The target in these notes is a bacterial protein with a glycosyl transferase family 28 C-terminal domain, and the binder is a small two-helix protein of 65 residues. Everything said below about structure, contacts or binding comes from a computational model's predictions; none of it was observed in an experiment.

Target sequence: MPHPAEAKTVFYAVLNMGLGHAARSLPLLREFAARGWRVLVGSNGRAQQFLRRELPQATFITTPDYRIRYTRSRWLWPRLLVQFPSLLRGIARERRLCKWVVQQYAPDVILSDHCYGMYDPQVPSFFLSHQIYFHLPGLLSGLEPWVAQFNFYFHRRYWGVIIPDLPDTDGGLLSGRLSRLPRRKERYRYVGLLSSISRMDMAEDVDLFISVSGPEPQRTVLEQRVLDQVEALPGKKAVALGRSESTAVVKQSDDLVVYAHLPRREMAALMNRSRMIVSRPGYSTLMELAELGKPALFIPTPGQTEQQYLARRAQEKGWFHFVNQSALNLRRDLEEAKKYPGLPRLPGTPQTVEKIFGALEQATAEKRIPWTNATNG

Starting design: SKREEALERLLRRLRRAYRRFLRRFKREFGDDDDDDGDYDEFYKETRKAFERYLRRLRRAFERSQ

Folding the sequences together gives this model.
Amino acid sequence: MPHPAEAKTVFYAVLNMGLGHAARSLPLLREFAARGWRVLVGSNGRAQQFLRRELPQATFITTPDYRIRYTRSRWLWPRLLVQFPSLLRGIARERRLCKWVVQQYAPDVILSDHCYGMYDPQVPSFFLSHQIYFHLPGLLSGLEPWVAQFNFYFHRRYWGVIIPDLPDTDGGLLSGRLSRLPRRKERYRYVGLLSSISRMDMAEDVDLFISVSGPEPQRTVLEQRVLDQVEALPGKKAVALGRSESTAVVKQSDDLVVYAHLPRREMAALMNRSRMIVSRPGYSTLMELAELGKPALFIPTPGQTEQQYLARRAQEKGWFHFVNQSALNLRRDLEEAKKYPGLPRLPGTPQTVEKIFGALEQATAEKRIPWTNATNG
Amino acid sequence: SKREEALERLLRRLRRAYRRFLRRFKREFGDDDDDDGDYDEFYKETRKAFERYLRRLRRAFERSQ
């Protein structure tokens, strides 16, 4: 009896840390379903809620949360470091859950969007991340090699590491040195950008769209600063506040509409209609802006070293302007942002999806030899 | 001095935290499907990085005086 290849099963785990991981994984998840796979989605919290709405026919398995908490201050990194014991417990719980999933469903492939413990020695398992390295501030930068070794340990448990970026001279095109290949690089593949938002042929009838996002309390701080300033700006303006519990219109006038939250489809349409976008420089947002070809002003979350790095890199490359949240002056900062045209045209999500499936099919067809096991052996 | 004693207390606390991390890490991930070579490499490389970090902390403490 041949393996039920016509009804292959994927276990796809998605990290619950903002919606960026869920958003970038959605095109892959949809393609698995379109190819007739049984799709098991492992997630929790807001990421799971989002994916349930987008993939109502998938089977959902609630996963442990790492319980990482943000603050509104620049002291974010010291607080994150004391959370390492909680991270290890979460990974250990992931390992136990993954074993149970394998016993119950016998998946043919496991794919993990930055969930460290979602692998099994008997199942082709792949890790999806743009963060091979982290950038830590000040004196904590001395721990970067330690964190890198933590990543390498778990990466070696996977058949391959899929990097949602394009190659560049010093690492990834968007992610820079965060996705620089380690010395033993054969396990790692740049596959291109992944966006759940597609370019649409729409008239640009909105002058400014501001997407407020991030964990509390920083979301509320940004909301207040935006709402204090946006009404005085010229042109047609839209604001999404990122209050995920409601889709209500909170405020509306002739040239301003404020939504509590926009579902993904409406967000995609609004971003396509907009001439300028304001958002946090999350990695998934960078990929979306690349897909859309739109200019933007970035406002990094205070103390979030990744966002700060991505924003600085994007400005140094000449793509986007950024401003610190505490210094935000929308009128001034949007004038400066006009000097930055956004990313050049790049290969899009359809090409990335095909490249990923090609790599998965090759690995599973060869099933006795992991993707690049020779460099570890 | 009192400052040097405070630094040494901090370094001891960090070493204890690192050792606790290693014990928990090995307990949770080392018995299952661990390759002894993978854990040995992890231990060796993280120890080097941690000791380098402690030296940088000492230098920074000395410069702040």

The starting design laid both of its helices against a largely helical surface of the target. On helix 1, the binder's F21, F25 and F29 sat among greasy and aromatic target residues, including L88, I91, W146, F150, Y153 and F154. Toward the end of that helix and in the loop after it, binder acids faced target arginines: D32 paired with R95, and D34 with R157. Helix 2 continued the pattern, with D38 between R156 and R157, F42 against F150 and Y153, A49 against W146, and Y53 and L57 near the target's L139 to L143 stretch. One awkward spot stood out: the binder's R24 lay close to the target's R89, positive beside positive. This design was the first reference, and each candidate was compared with the best design so far.

The first candidate carried one substitution, Y53W, on helix 2. The tyrosine had packed against L140, G142 and L143 of the target. Introducing Y53W into the binder was predicted to raise its affinity for the target, so W53 entered the reference. The tryptophan kept all three contacts, and its side chain added a hydrogen bond to the backbone of L139. A larger aromatic ring that can also form a hydrogen bond probably suited this patch better.

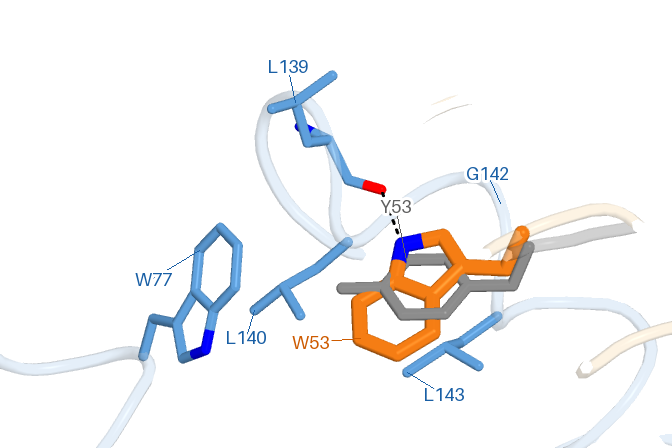
Close-up of Y53W, with the old side chain in gray, the new one in orange and the target residues W77, L139, L140, G142 and L143 in blue. The close-ups each come from a single predicted structure, whose polar contacts are dashed; the discussion ignores those that don't recur across predictions.

The next candidate combined F21L, F29K and E45N. In the reference, F21 touched F84, L88 and W146; F29 lay against L88, I91, A92 and F154; and E45 rested on Q149. With these three substitutions in the binder, the candidate was predicted to be a poorer binder than the reference, which stayed as it was. L21 lost L88, and K29 kept company only with Y153, while N45 gained a hydrogen bond to Q149. A plausible reason is that lysine brought a charge into a greasy pocket, though the three changes were not separated.

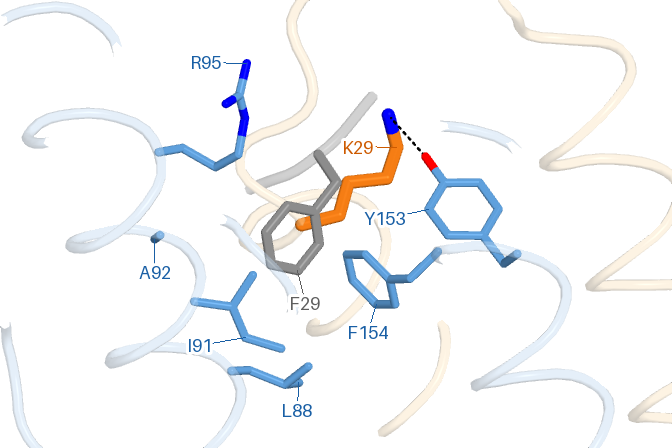
Close-up of F29K beside target residues L88, I91, A92, R95, Y153 and F154.

Then came F29M, E41G and W53R together. F29 had the greasy contacts just described, E41 formed a salt bridge with the target's R184, and W53 held its place along L139 to L143. Under F29M, E41G and W53R, binding to the target was predicted to be far worse, and the reference was kept. The model could not place this candidate reliably, so there were no new contacts to read. Losing the negative charge opposite R184 may have contributed, but the blame cannot be divided among the three.

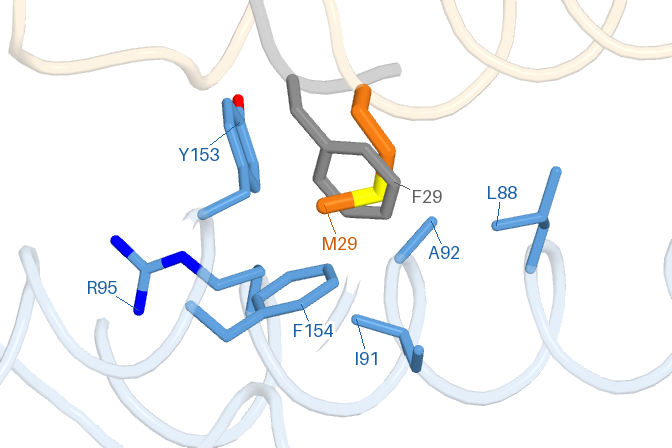
Close-up of F29M beside target residues L88, I91, A92, R95, Y153 and F154.

Four substitutions on helix 2 followed: E41L, E45F, T46V and L57G. Before the change, E41 paired with R184, E45 lay on Q149, T46 touched both W146 and Q149, and L57 packed against L139. E41L, E45F, T46V and L57G within the binding region of the binder were predicted to disfavor binding to the target, and the reference stood. F45 still covered Q149, and V46 kept W146 but lost Q149. Neither L41 nor G57 held a lasting contact, and nearby A60 also came away from L139. Glycine has no side chain with which to replace leucine's greasy contact, which may be part of the explanation.

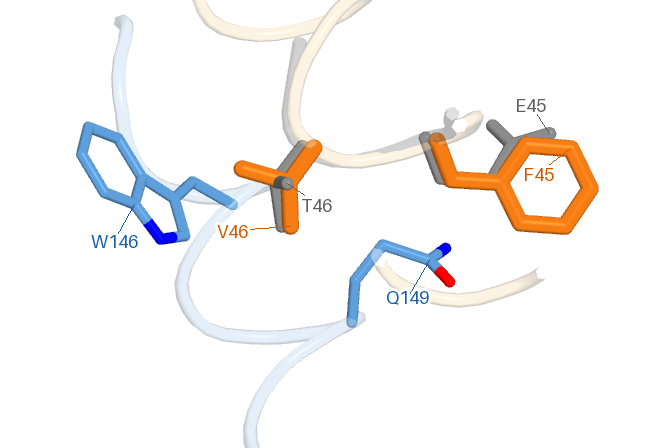
Close-up of T46V and E45F beside target residues W146 and Q149.

The following candidate tested position 45 alone, with E45Y. The glutamate's only partner was Q149. Introducing E45Y into the binder was predicted to keep its affinity for the target about the same, and the reference was not replaced. Y45 still packed against Q149. Elsewhere, Y18 picked up W146, F21 picked up F150 and W53 picked up L81, while A60 lost L139. Since Q149 is polar but uncharged, it probably had no strong preference between an acid and a tyrosine.

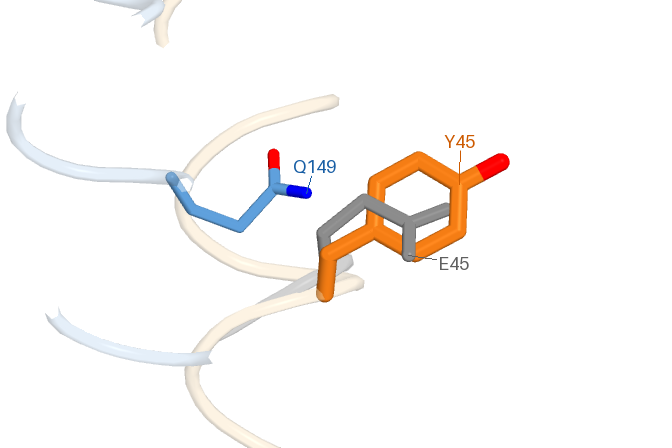
Close-up of E45Y beside target residue Q149.

F21R, E28Q, D32A and E45D were tried next, three of them on helix 1. F21 lay against F84, L88 and W146, E28 against A92, and E45 against Q149, while D32 formed salt bridges with R95 and K99. With F21R, E28Q, D32A and E45D in the binder, the candidate was predicted to be a far poorer binder than the reference, which was retained. R21 kept only F84, Q28 merely grazed L88 and A92, A32 had no lasting partner, and D45 still met Q149. One likely contributor is the loss of D32's negative charge opposite two positive residues, but the substitutions arrived together.

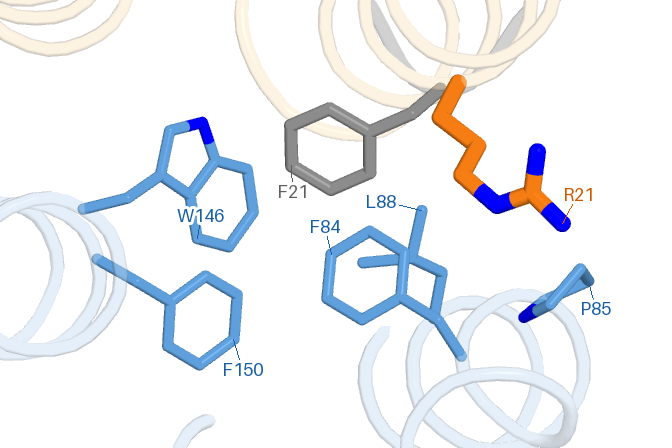
Close-up of F21R beside target residues F84, P85, L88, W146 and F150.

Position 53 then had a candidate to itself, W53L. The tryptophan packed against L140, G142 and L143 and hydrogen-bonded to the backbone of L139. Under W53L, binding to the target was predicted to be worse, so W53 remained. The leucine reached only L143, and R24 also lost its contact with R89. Leucine is smaller than tryptophan and its side chain cannot form a hydrogen bond, which fits the result, and here no other substitution clouds the reading.

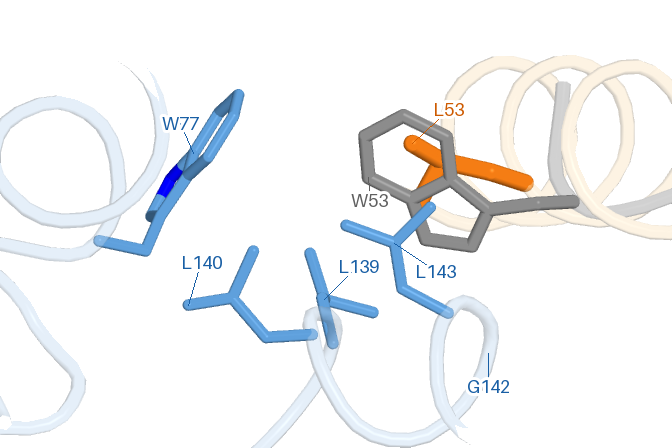
Close-up of W53L beside target residues W77, L139, L140, G142 and L143.

The next candidate joined R3A, T46S and R56Q. R3 had no lasting contact with the target, T46 touched W146 and Q149, and R56 only brushed S141 and G142. Taken together, R3A, T46S and R56Q were predicted to favor binding to the target, and all three were carried forward. At the substituted positions the contacts shrank if anything: S46 kept W146 but not Q149, and Q56 brushed G142 alone. Farther off, Y18 gained W146 and F21 gained F150, while A60 lost L139. The contacts do not clearly explain the gain, and no single substitution can claim it.

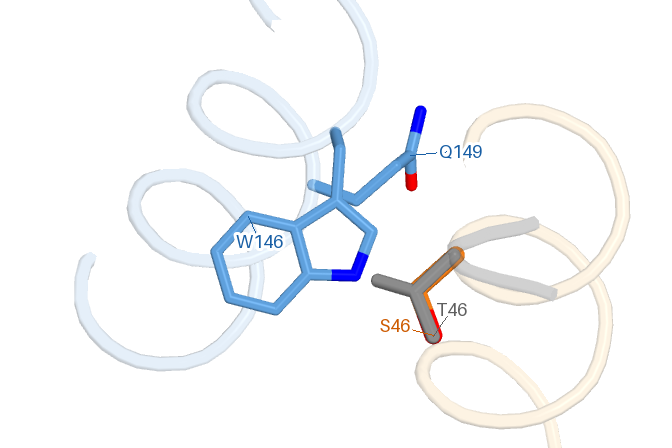
Close-up of T46S beside target residues W146 and Q149.

F21Y, D32L, F50M and W53Y made up the following candidate. F21 now touched F84, L88, W146 and F150; D32 paired with R95; F50 lightly met L143 and W146; and W53 held L139, G142 and L143. Introducing F21Y, D32L, F50M and W53Y into the binder was predicted to lower its affinity for the target, and the reference was unchanged. Y21 lost F150, and L32 only skimmed R95. M50 packed more firmly on L143 and W146, and Y53 kept the contacts of the tryptophan. Other losses appeared at L10, F42 and S46. Leucine cannot offer R95 an opposite charge, which may account for some of the drop.

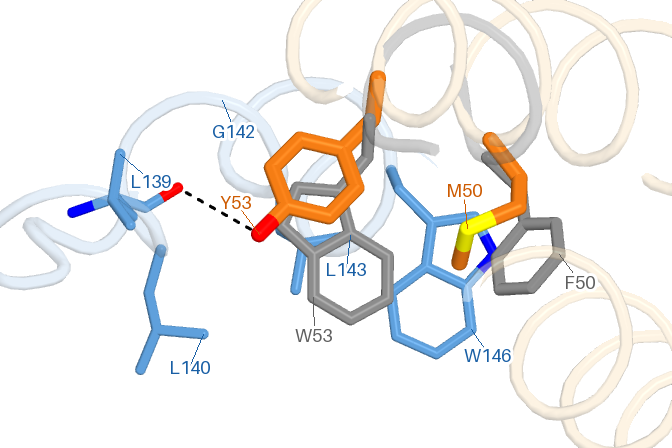
Close-up of W53Y and F50M beside target residues L139, L140, G142, L143 and W146.

Next came Y18H, R24V, F29I and D34G. Y18 packed against W146. R24 touched P85 and L88 but sat near the like-charged R89. F29 lay among L88, I91, A92, Y153 and F154, with its own backbone hydrogen-bonded to Y153, and D34 no longer had a steady partner. With Y18H, R24V, F29I and D34G in the binder, the candidate was predicted to be a better binder than the reference, and all four were adopted. H18 added a hydrogen bond to W146, V24 kept L88, and I29 kept I91, A92, Y153 and F154. Unchanged D33 gained hydrogen bonds to Y119 and Y153. Removing a positive charge from beside R89 probably helped, although the four were never tested apart.

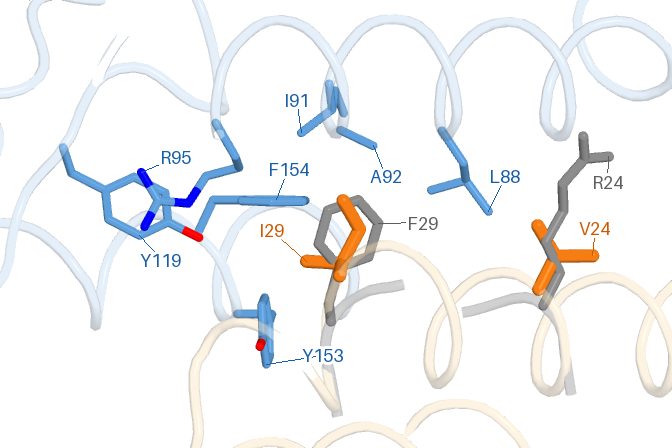
Close-up of F29I and R24V beside target residues L88, I91, A92, R95, Y119, Y153 and F154.

The candidate after that carried H18N, Y39F, D40R and F50M. H18 both packed against and hydrogen-bonded to W146, Y39 grazed Y153, D40 touched nothing steadily, and F50 packed on L143 and W146. Under H18N, Y39F, D40R and F50M, binding to the target was predicted to be essentially unaffected, and the reference was left alone. N18 kept the hydrogen bond but not the packing, F39 still grazed Y153, R40 remained without a partner, and M50 kept only W146. D38 also lost Y153. The contacts lost were modest, which may be why the prediction hardly moved.

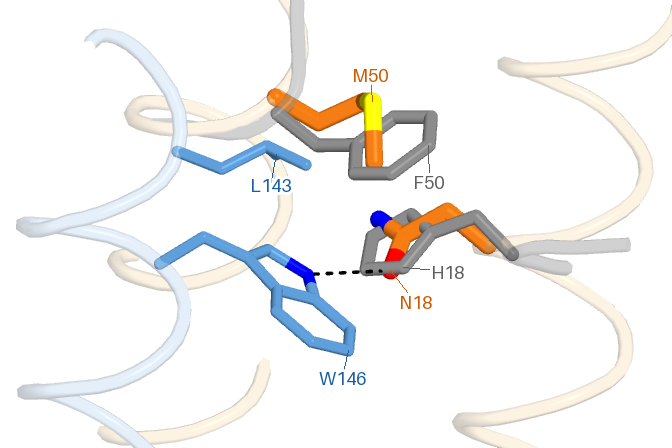
Close-up of F50M and H18N beside target residues L143 and W146.

I29L, D33W, Y39L and W53L were then combined. I29 lay on I91, A92, Y153 and F154. D33 formed salt bridges with R95 and R157 and hydrogen bonds to Y119 and Y153. Y39 grazed Y153, and W53 kept its contacts along L139 to L143. I29L, D33W, Y39L and W53L within the binding region of the binder were predicted to disfavor binding to the target strongly, and the reference held. L29 lost Y153, W33 packed on Y119, P121 and R157 without any salt bridge, L39 still grazed Y153, and L53 kept only G142 and L143. Tryptophan carries no charge to pair with the two arginines, a likely part of the damage, with W53L a probable second part.

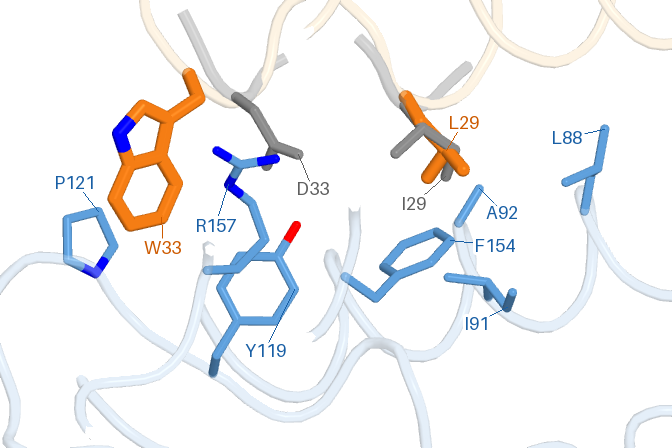
Close-up of I29L and D33W beside target residues L88, I91, A92, Y119, P121, F154 and R157.

One more candidate held F25E, E41S, E45L and F50L. F25 packed among L88, F150, Y153 and F154, E41 paired with R184, E45 lay on Q149, and F50 touched L143 and W146. Introducing F25E, E41S, E45L and F50L into the binder was predicted to lower its affinity for the target sharply, and the reference was kept. The model again gave no trustworthy placement, so the new contacts are unknown. A charged glutamate in place of an aromatic ring amid greasy neighbors is a reasonable suspect, but not an isolated one.

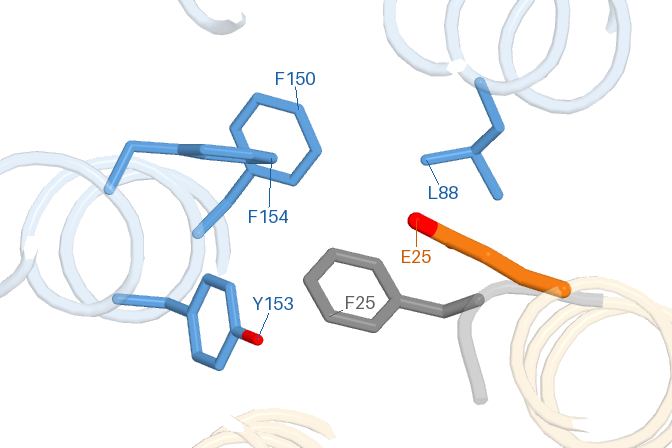
Close-up of F25E, laid onto the earlier design's pose, beside target residues L88, F150, Y153 and F154.

The best design overall was therefore the candidate that introduced Y18H, R24V, F29I and D34G on top of Y53W, R3A, T46S and R56Q. It was predicted to bind far better than the starting design.

Final design: SKAEEALERLLRRLRRAHRRFLRVFKREIGDDDGDDGDYDEFYKESRKAFERWLRQLRRAFERSQ

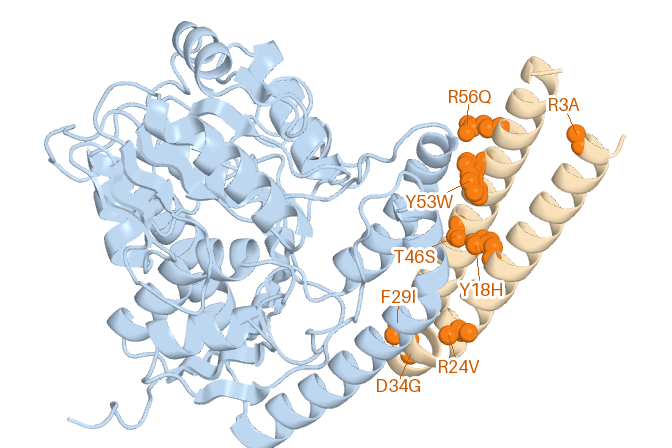
The whole final complex, with the target in pale blue, the binder in pale orange and the side chains that differ from the starting design as orange spheres.

What, then, do the predictions favor against this target? The clearest lesson is at position 53, where tryptophan beat both tyrosine and leucine in single-substitution comparisons: a large aromatic that can hydrogen-bond suits the L139 to L143 stretch. On helix 1, positions 21 and 25 appear to want phenylalanine against the greasy and aromatic surface around L88, W146 and F150, and every candidate that altered either one fared worse, always in company with other changes. Position 29 seems to want a greasy side chain, with isoleucine in the best design; lysine, methionine and leucine appeared only in poorer combinations.

The second need is negative charge. Acids at 32, 33 and 41 faced R95, K99, R157 and R184, and each candidate that removed one was predicted to be worse, though never through that change alone. D38 also faces R156 and R157, but it was never varied. Near R89, a positive side chain is best avoided, and valine at 24 is a sensible choice. Position 18 can use a side chain that hydrogen-bonds to W146, with histidine and asparagine both plausible. Position 45 looks forgiving, at least between glutamate and tyrosine. Above all, the predictions favor keeping the greasy center greasy and the acidic residues opposite the target's arginines.